# Fitting a nanobody to a helical site on an LprI family protein

A surface that mixes hydrophobic and charged side chains poses an awkward problem: a binder must cover the greasy groups without stripping water from charges it cannot pair. The target here, a lysozyme inhibitor LprI family protein from Neisseriaceae, offered such a surface on its helices and adjoining loops.

Target sequence: MFALSLSAPARAYDVEIYVDPRCKGLEGIDLADCSFHLREKAEADMKKLYRRAKAYTARKRHLRESQKLWEKFAQYECASQSLSSYAAIDFSFCYVRKMQHREKEIRRMYLYGADE

Starting nanobody (VHH): QVQLQESGGGLVQPGGSLRLSCAASGSISSFNVMGWYRQTPGNQRELVATIFDNGFTLYADSLKGRFTISRENAENTVYLQMNSLKPEDTAIYYCKYDRWGGFFGFGGYWGQGTQVTVSS

In silico complex, binder last:
């Protein structure tokens, strides 16, 4: 008796995209613009946090190299999950979520004990 | 560090056509989005059309299919073909190159803008 091992089509699980609540109700190009804005803001926030962490930590080279690796990983992971019709929008929201998580890790690993 | 050079604007009669070009140079990434925005005095820039690195495009609904965005990947150049131009299309048109580099990629880059004037 042969068992068929069929995975669900990727399209069936990729039909729904995550939409950040700050962009809820927007469609088409307005949704795209909102997602680009949120990603740009998240990048600016990450840059600010990174500079603060770099100034505080004794492990400056470790911070720099881990951030470079994390950034490459996040870019690839978010790109591989994108739908062709909404790839940049999917990427933007995915990347915003990755950055939010990474900010928590940076604070825990490099800013533990910081007064600010 | 990306520099953008827009061209192709000018004065045109209603119903006419223009083709805008934007060439990107400098620290070009293979992971980017390019687009055209426009701005009238006293208003915020509005996104007109965007083209993704995978070739997917989005347009503002108000254009009713009159504009077509395209890109030439070998030369990092984006184009906006504008047909059936109307007086309300009069604006400064800005090219944007959005480098998706996270921390080490710094936001979007903007061209200096090119004036499009549609007047009878």
């Amino acid at each position: 008796m042969f068992a068929l091992s069929l995975s669900a089509p990727a399209r069936a699980y990729d039909v729904e995209i995550y939409v950040d609540p700050r962009c809820k109700g927007l469609e088409g190009i307005d949704l795209a613009d909102c997602s680009f804005h949120l990603r740009e803001k998240a990048e600016a926030d990450m840059k600010k946090l990174y500079r603060r962490a770099k100034a505080y930590t004794a492990r400056k080279r470790h911070l720099r190299e881990s951030q470079k690796l994390w950034e490459k990983f996040a870019q690839y992971e978010c790109a591989s999950q994108s739908l062709s019709s909404y790839a940049a929008i999917d990427f933007s929201f995915c990347y915003v979520r990755k950055m939010q998580h990474r900010e928590k890790e940076i604070r825990r690993m490099y800013l533990y004990g910081a007064d600010e | 560090q990306v520099q953008l050079q827009e061209s192709g604007g000018g004065l045109v009669q209603p119903g006419g056509s223009l083709r805008l070009s934007c060439a990107a140079s400098g620290s070009i990434s293979s992971f980017n989005v390019m687009g055209w925005y426009r701005q009238t005095p006293g208003n915020q820039r509005e996104l007109v059309a965007t083209i993704f690195d995978n070739g997917f495009t989005l347009y503002a609904d108000s254009l009713k299919g009159r504009f077509t965005i395209s890109r030439e990947n070998a030369e990092n150049t984006v184009y906006l073909q504008m047909n059936s131009l109307k007086p309300e299309d009069t604006a400064i048109y800005y090219c944007k190159y959005d480098r998706w580099g996270g921390f080490f990629g710094f936001g979007g880059y903007w061209g200096q803008g090119t004036q499009v004037t549609v007047s009878s």

All structures and binding effects are model predictions, and experiments might disagree. Numbering is sequential along each chain, with no antibody scheme, and residues belong to the nanobody unless labelled as the target's. Each mutant was built on the running best and compared with it; only predicted improvements were carried forward.

## Mutant 1

All told, the p.Trp100Met, p.Phe106Thr mutant was predicted to bind more strongly than the starting design. In CDR3, flexible Met100 kept the tryptophan's packing against target Arg39, Ala88 and Phe91 and added target Phe36. Thr106 gave up the phenylalanine's contact with target Lys47 and only grazed target Glu43, which gained a hydrogen bond from the Gly101 backbone. Both substitutions were kept, their contributions unresolved.

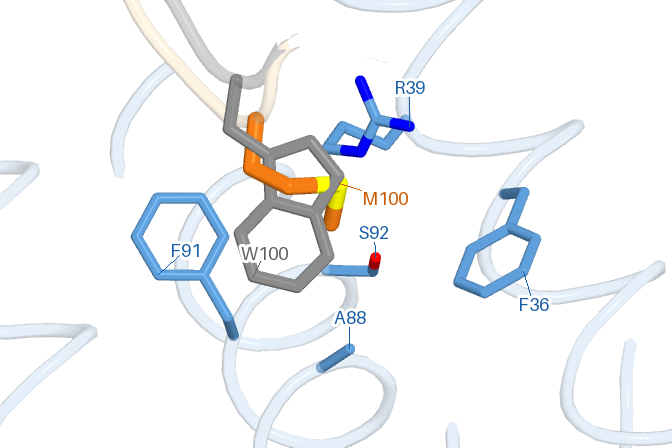
Substitution p.Trp100Met (old side chain gray, new orange) among target Phe36, Arg39, Ala88 and Phe91 (blue). In every panel, a dashed line is a polar contact in that particular model; the text counts only contacts that most of the models share.

## Mutant 2

The predicted effect of p.Thr50Ile on binding was a reduction. This CDR2 residue traded packing on target Ile29 for target Phe36. The larger, hydroxyl-free side chain may have fitted less well despite its hydrophobic neighbors.

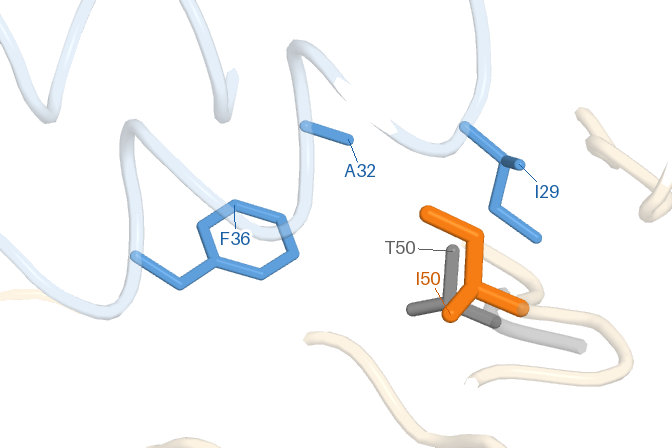
Substitution p.Thr50Ile beside target Ile29, Ala32 and Phe36.

## Mutant 3

For p.Phe52Ile, modelled binding came out about the same. The CDR2 ring had packed against target Ala88 and Ile89, whereas isoleucine only brushed target Ser84, Ala87 and Ala88. Val33 and Met100 also lost target Phe36. New packing of Phe56 on target Ser84 may have compensated, but the contacts did not fully explain the tolerance.

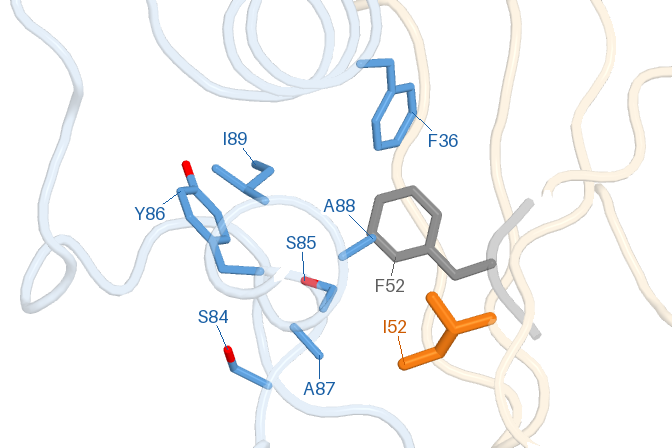
Substitution p.Phe52Ile near target Ser84, Ala87, Ala88 and Ile89.

## Mutant 4

Overall, the p.Leu58Lys, p.Phe103Lys mutant was predicted to bind far more weakly. No reliable complex emerged. Leu58 in CDR2 had covered target Gly28 and Ile29, while Phe103 in CDR3 had lain against target Tyr50, Gln67 and Glu71. Placing a charge at either packing site could have been costly.

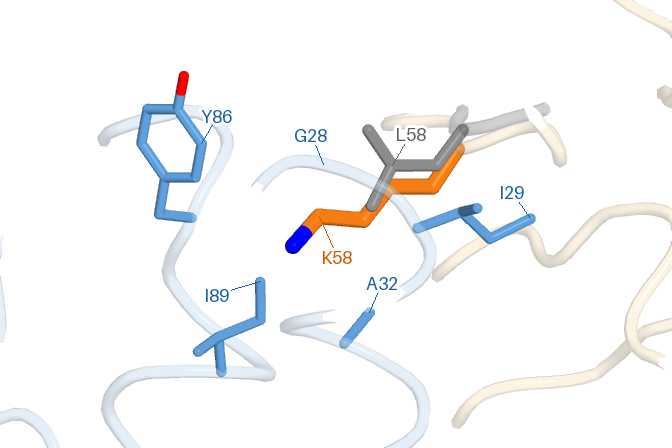
Substitution p.Leu58Lys near target Gly28 and Ile29, with the mutant laid onto the earlier design's pose.

## Mutant 5

Together, p.Tyr59Phe and p.Thr106Val reduced predicted binding. Each removed a hydroxyl. Position 59 in CDR2 still only skimmed target Ile29, and position 106 moved its glancing contact from target Glu43 to Lys47. The Gly101 backbone gained hydrogen bonds to target Gln75 and Tyr95, but lost packing, including that of Thr50 and Leu58 on target Ile29, perhaps mattered more.

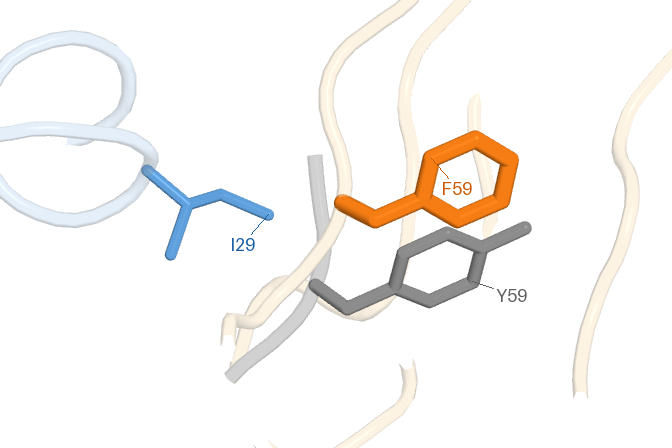
Substitution p.Tyr59Phe beside target Ile29.

## Mutant 6

With p.Lys96Phe, computed binding was far worse. Lys96, at the base of CDR3, had formed a salt bridge with target Glu40, and the mutant could not be placed with confidence. An uncharged ring probably left that carboxylate without a partner.

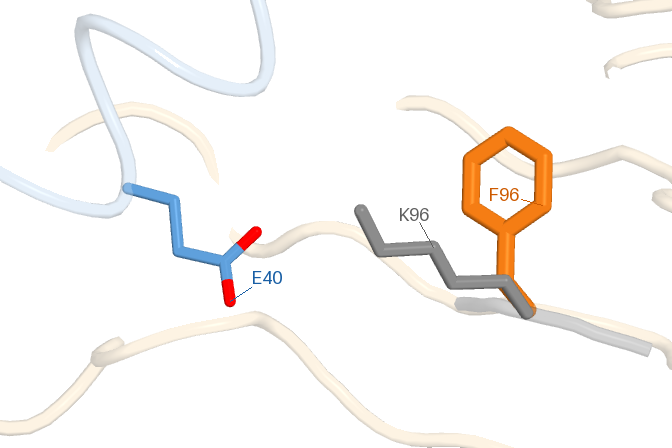
Substitution p.Lys96Phe beside target Glu40.

## Mutant 7

All told, p.Asp98Gly was predicted to weaken binding greatly. Asp98 in CDR3 had formed a salt bridge with target Arg39, although it sat near the like charge of target Glu40. Glycine yielded no dependable pose, perhaps because it both abandoned the arginine and loosened the loop.

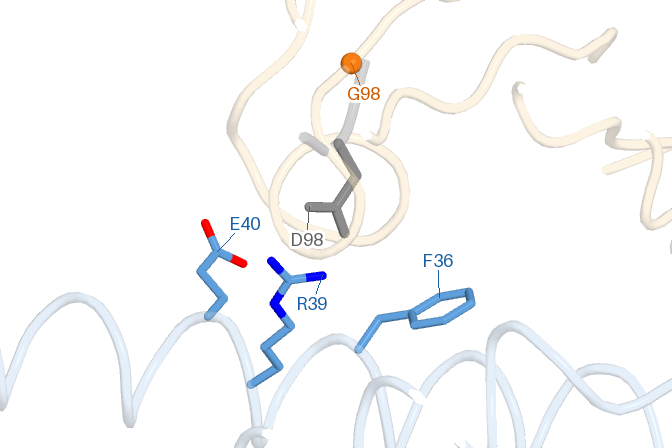
Substitution p.Asp98Gly near target Phe36, Arg39 and Glu40.

## Mutant 8

The modelled effect of p.Arg99Glu with p.Gly102Pro was a large reduction in binding. In CDR3, Arg99 had lightly touched target Arg39 and Glu43, and the Gly102 backbone had hydrogen-bonded to target Tyr95. No convincing arrangement remained. Either charge reversal near a glutamate or proline's backbone restrictions might have been responsible.

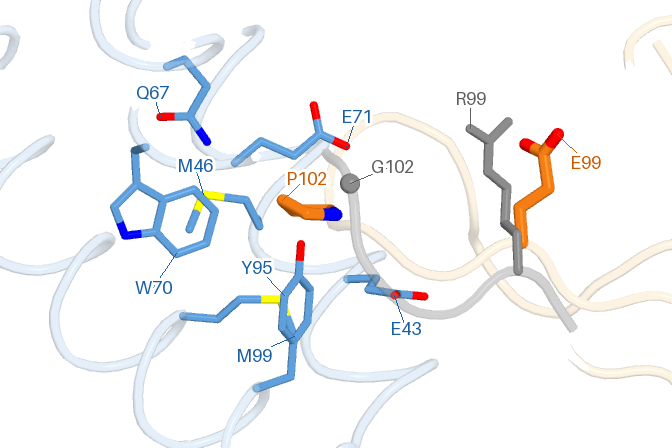
Substitutions p.Arg99Glu and p.Gly102Pro with target Glu43, Glu71 and Tyr95.

## Mutant 9

For p.Phe56Lys, predicted binding came out better. In CDR2, phenylalanine had rested on target Ser85; lysine's long chain reached target Tyr86 as well. The pose shifted: Phe31 gained target Ala87 and Ala88, and Asn54 hydrogen-bonded to the target Ser85 backbone, while Gly101 and Phe103 lost their backbone hydrogen bonds. Closer engagement of this target loop apparently outweighed those losses, and Lys56 was kept.

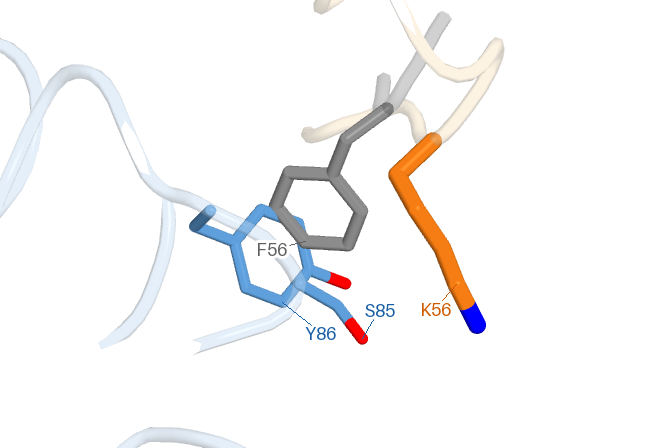
Substitution p.Phe56Lys beside target Ser85 and Tyr86.

## Mutant 10

On balance, the p.Gly102His mutant was predicted to bind no differently. Glycine had just reached target Gln75, whereas histidine packed against target Tyr76. Val33 and Thr106 also gained packing, but the contacts did not reveal why this brought no benefit.

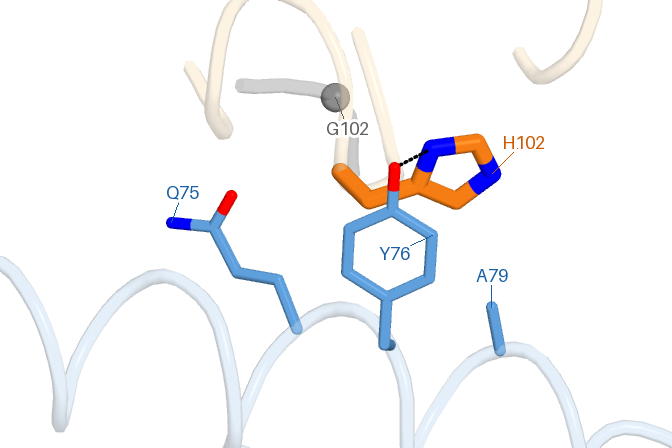
Substitution p.Gly102His near target Gln75, Tyr76 and Ala79.

## Mutant 11

The computed effect of p.Gly108Ser on binding was an improvement. This CDR3 glycine had scarcely met target Glu40; serine packed against it and hydrogen-bonded to it, a plausible source of the gain. Val33 also picked up target Ala88, Thr106 reached target Gln75, and the Phe103 backbone hydrogen-bonded to target Lys72. Ser108 joined the running best.

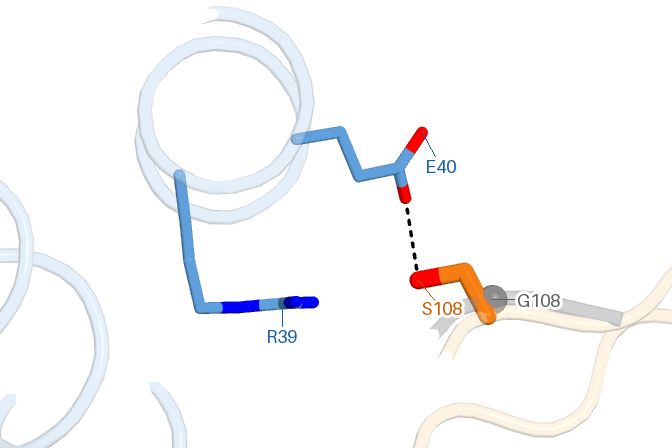
Substitution p.Gly108Ser beside target Arg39 and Glu40.

## Mutant 12

With p.Phe52Tyr, predicted binding was far worse. Phe52 now nestled among target Phe36, Tyr86, Ala88 and Ile89, but tyrosine retained only target Tyr86, and Asn54 lost its hydrogen bond. Since isoleucine had been tolerated earlier, this nonpolar pocket seemed to object to the added hydroxyl's length or polarity.

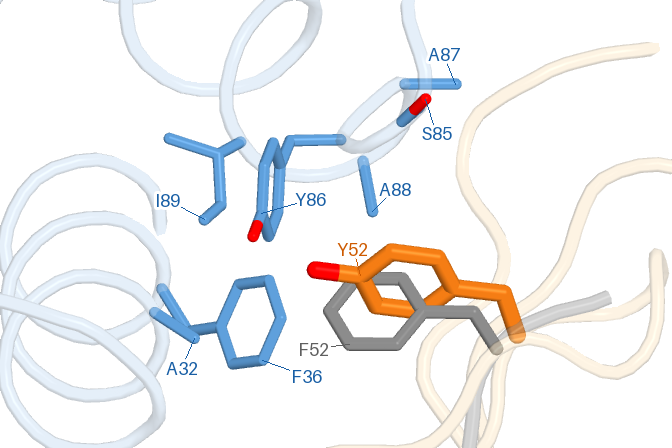
Substitution p.Phe52Tyr among target Phe36, Tyr86, Ala88 and Ile89.

## Mutant 13

All told, the p.Thr106Phe, p.Ser108Gly mutant was predicted to bind more weakly. Thr106 had by now been hydrogen-bonding to target Glu43 and packing on target Gln75, Phe91 and Tyr95; phenylalanine kept only target Phe91. Gly108 let go of target Glu40. Undoing the serine's earlier gain could alone have explained the decline.

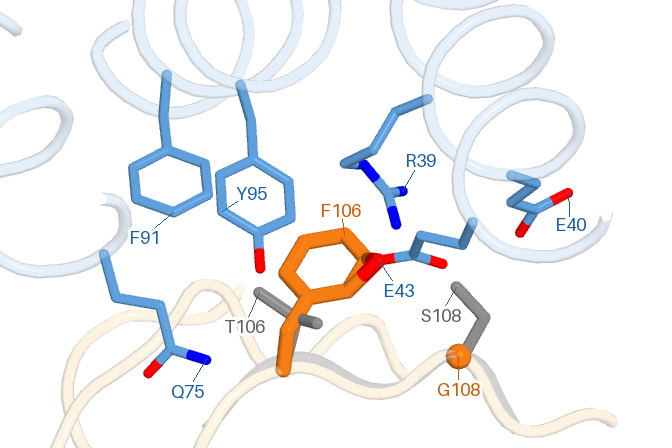
Substitutions p.Thr106Phe and p.Ser108Gly with target Glu40, Glu43, Gln75, Phe91 and Tyr95.

## Mutant 14

The predicted effect of p.Lys56Gln on binding was neutral. Glutamine packed against target Ser85 and Tyr86 as lysine had, suggesting that a long, flexible, polar side chain mattered more than positive charge. Lys56 stayed.

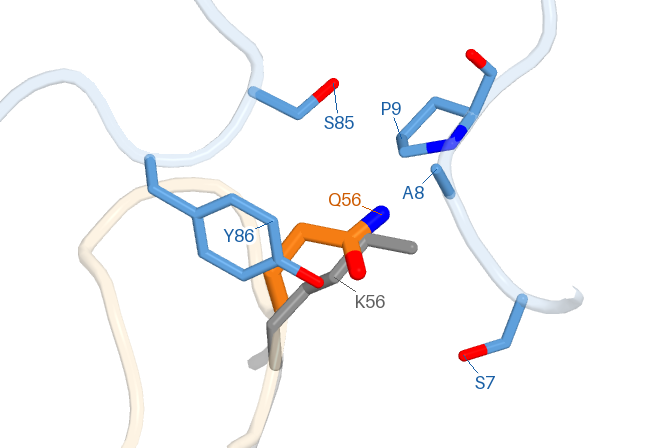
Substitution p.Lys56Gln beside target Ser85 and Tyr86.

## Mutant 15

For p.Asn54Ser with p.Asp98Gln, modelled binding came out better. Ser54 in CDR2 preserved the hydrogen bond to the target Ser85 backbone and added packing there. Gln98 exchanged the salt bridge with target Arg39 for a hydrogen bond, packed on target Phe36, and removed the negative charge near target Glu40. Either substitution could have helped, and both were kept.

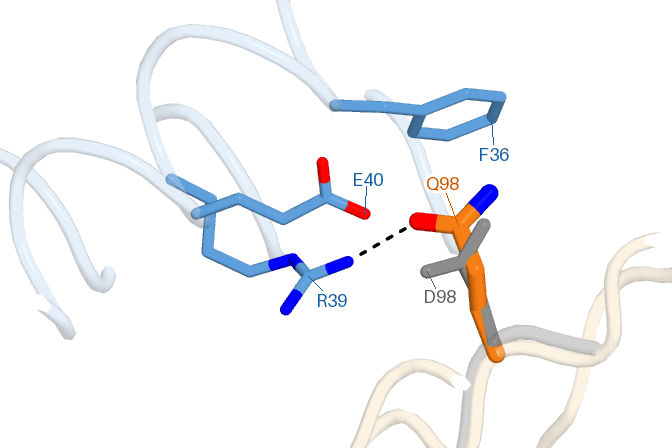
Substitution p.Asp98Gln among target Phe36, Arg39 and Glu40.

## Mutant 16

Overall, the p.Phe31Tyr, p.Thr106Arg mutant was predicted to bind far more weakly. Phe31 in CDR1 had covered target Ala79, Ala87, Ala88 and Phe91, of which tyrosine retained only the last. Arg106 held no stable contact, forfeiting threonine's hydrogen bond and packing. A hydroxyl among alanines and a bulky charge in threonine's niche were both plausible causes.

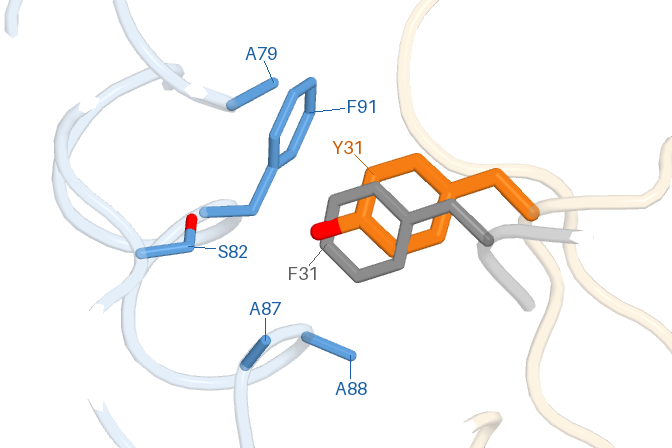
Substitution p.Phe31Tyr near target Ala79, Ala87, Ala88 and Phe91.

## Mutant 17

Together, p.Phe103Pro and p.Thr106Glu reduced computed binding. Neither new residue engaged the target consistently, so the backbone hydrogen bond to target Lys72 and threonine's contacts disappeared. Proline may have distorted CDR3, or glutamate may have been repelled by target Glu43.

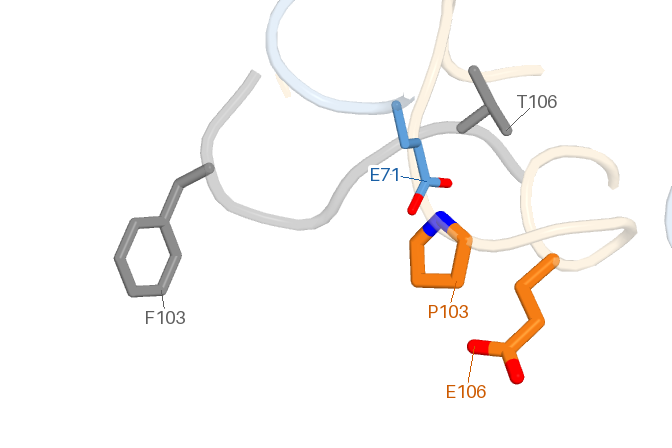
Substitutions p.Phe103Pro and p.Thr106Glu with target Glu71, the old binder laid onto the new pose.

## Mutant 18

With p.Gln98Val, predicted binding was worse. Valine lost glutamine's packing on target Phe36 and hydrogen bond to target Arg39, only grazing target Arg39 and Glu40. Ser108 gained a hydrogen bond to that arginine, apparently without compensating. Like glycine, valine lacked a polar group to offer it.

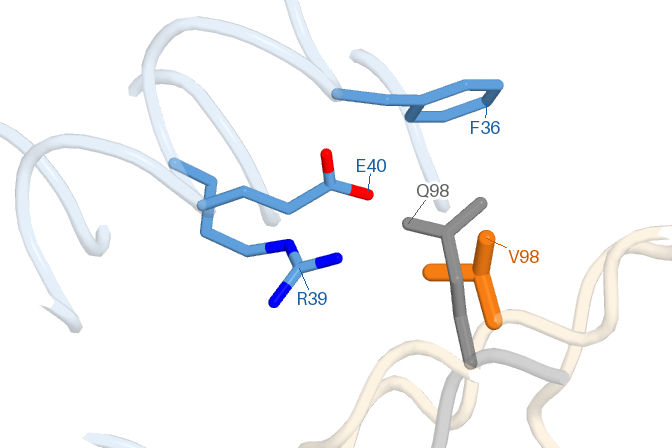
Substitution p.Gln98Val near target Phe36, Arg39 and Glu40.

## What the predictions favored

Mutant 15 was the overall best, with a confidently modelled interface and far stronger predicted binding than the start. It carried p.Asn54Ser, p.Phe56Lys, p.Asp98Gln, p.Trp100Met, p.Phe106Thr and p.Gly108Ser.

Final sequence: QVQLQESGGGLVQPGGSLRLSCAASGSISSFNVMGWYRQTPGNQRELVATIFDSGKTLYADSLKGRFTISRENAENTVYLQMNSLKPEDTAIYYCKYQRMGGFFGTGSYWGQGTQVTVSS

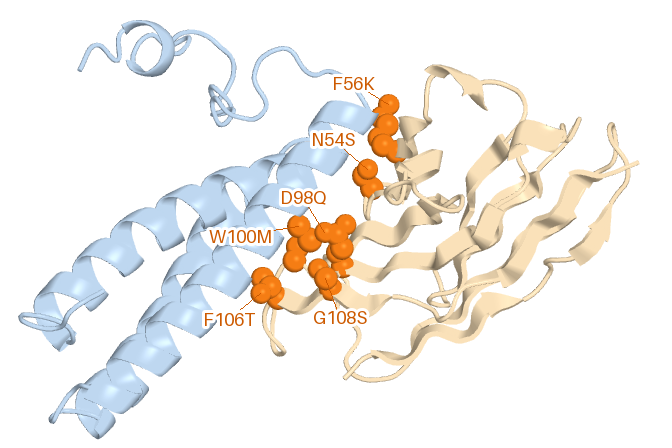
The final complex, with the target pale blue, the binder pale orange and side chains that differ from the start as orange spheres.

The predictions favored nonpolar cover for the target's hydrophobic patches: Phe31, Val33, Phe52 and Met100 around target Phe36, Ala88 and Phe91, and Leu58 with framework Leu47 on target Ile29, where Thr50 outperformed isoleucine. Along target Ser85 and Tyr86, they favored lysine or glutamine at 56, with a small hydrogen-bonding residue at 54.

The target's charges were best met by polar partners: Lys96 and Ser108 for target Glu40, Gln98 for target Arg39, and Thr106 for target Glu43. Framework Tyr37 hydrogen-bonded to target Asp33, though it was never varied.

The clearest things to avoid were tyrosine at 52, phenylalanine at 96, and glycine or valine at 98. Tyrosine at 31, lysine at 58 or 103, glutamate at 99, prolines in CDR3 and replacements for Thr106 also looked unfavorable, but were tested only in pairs.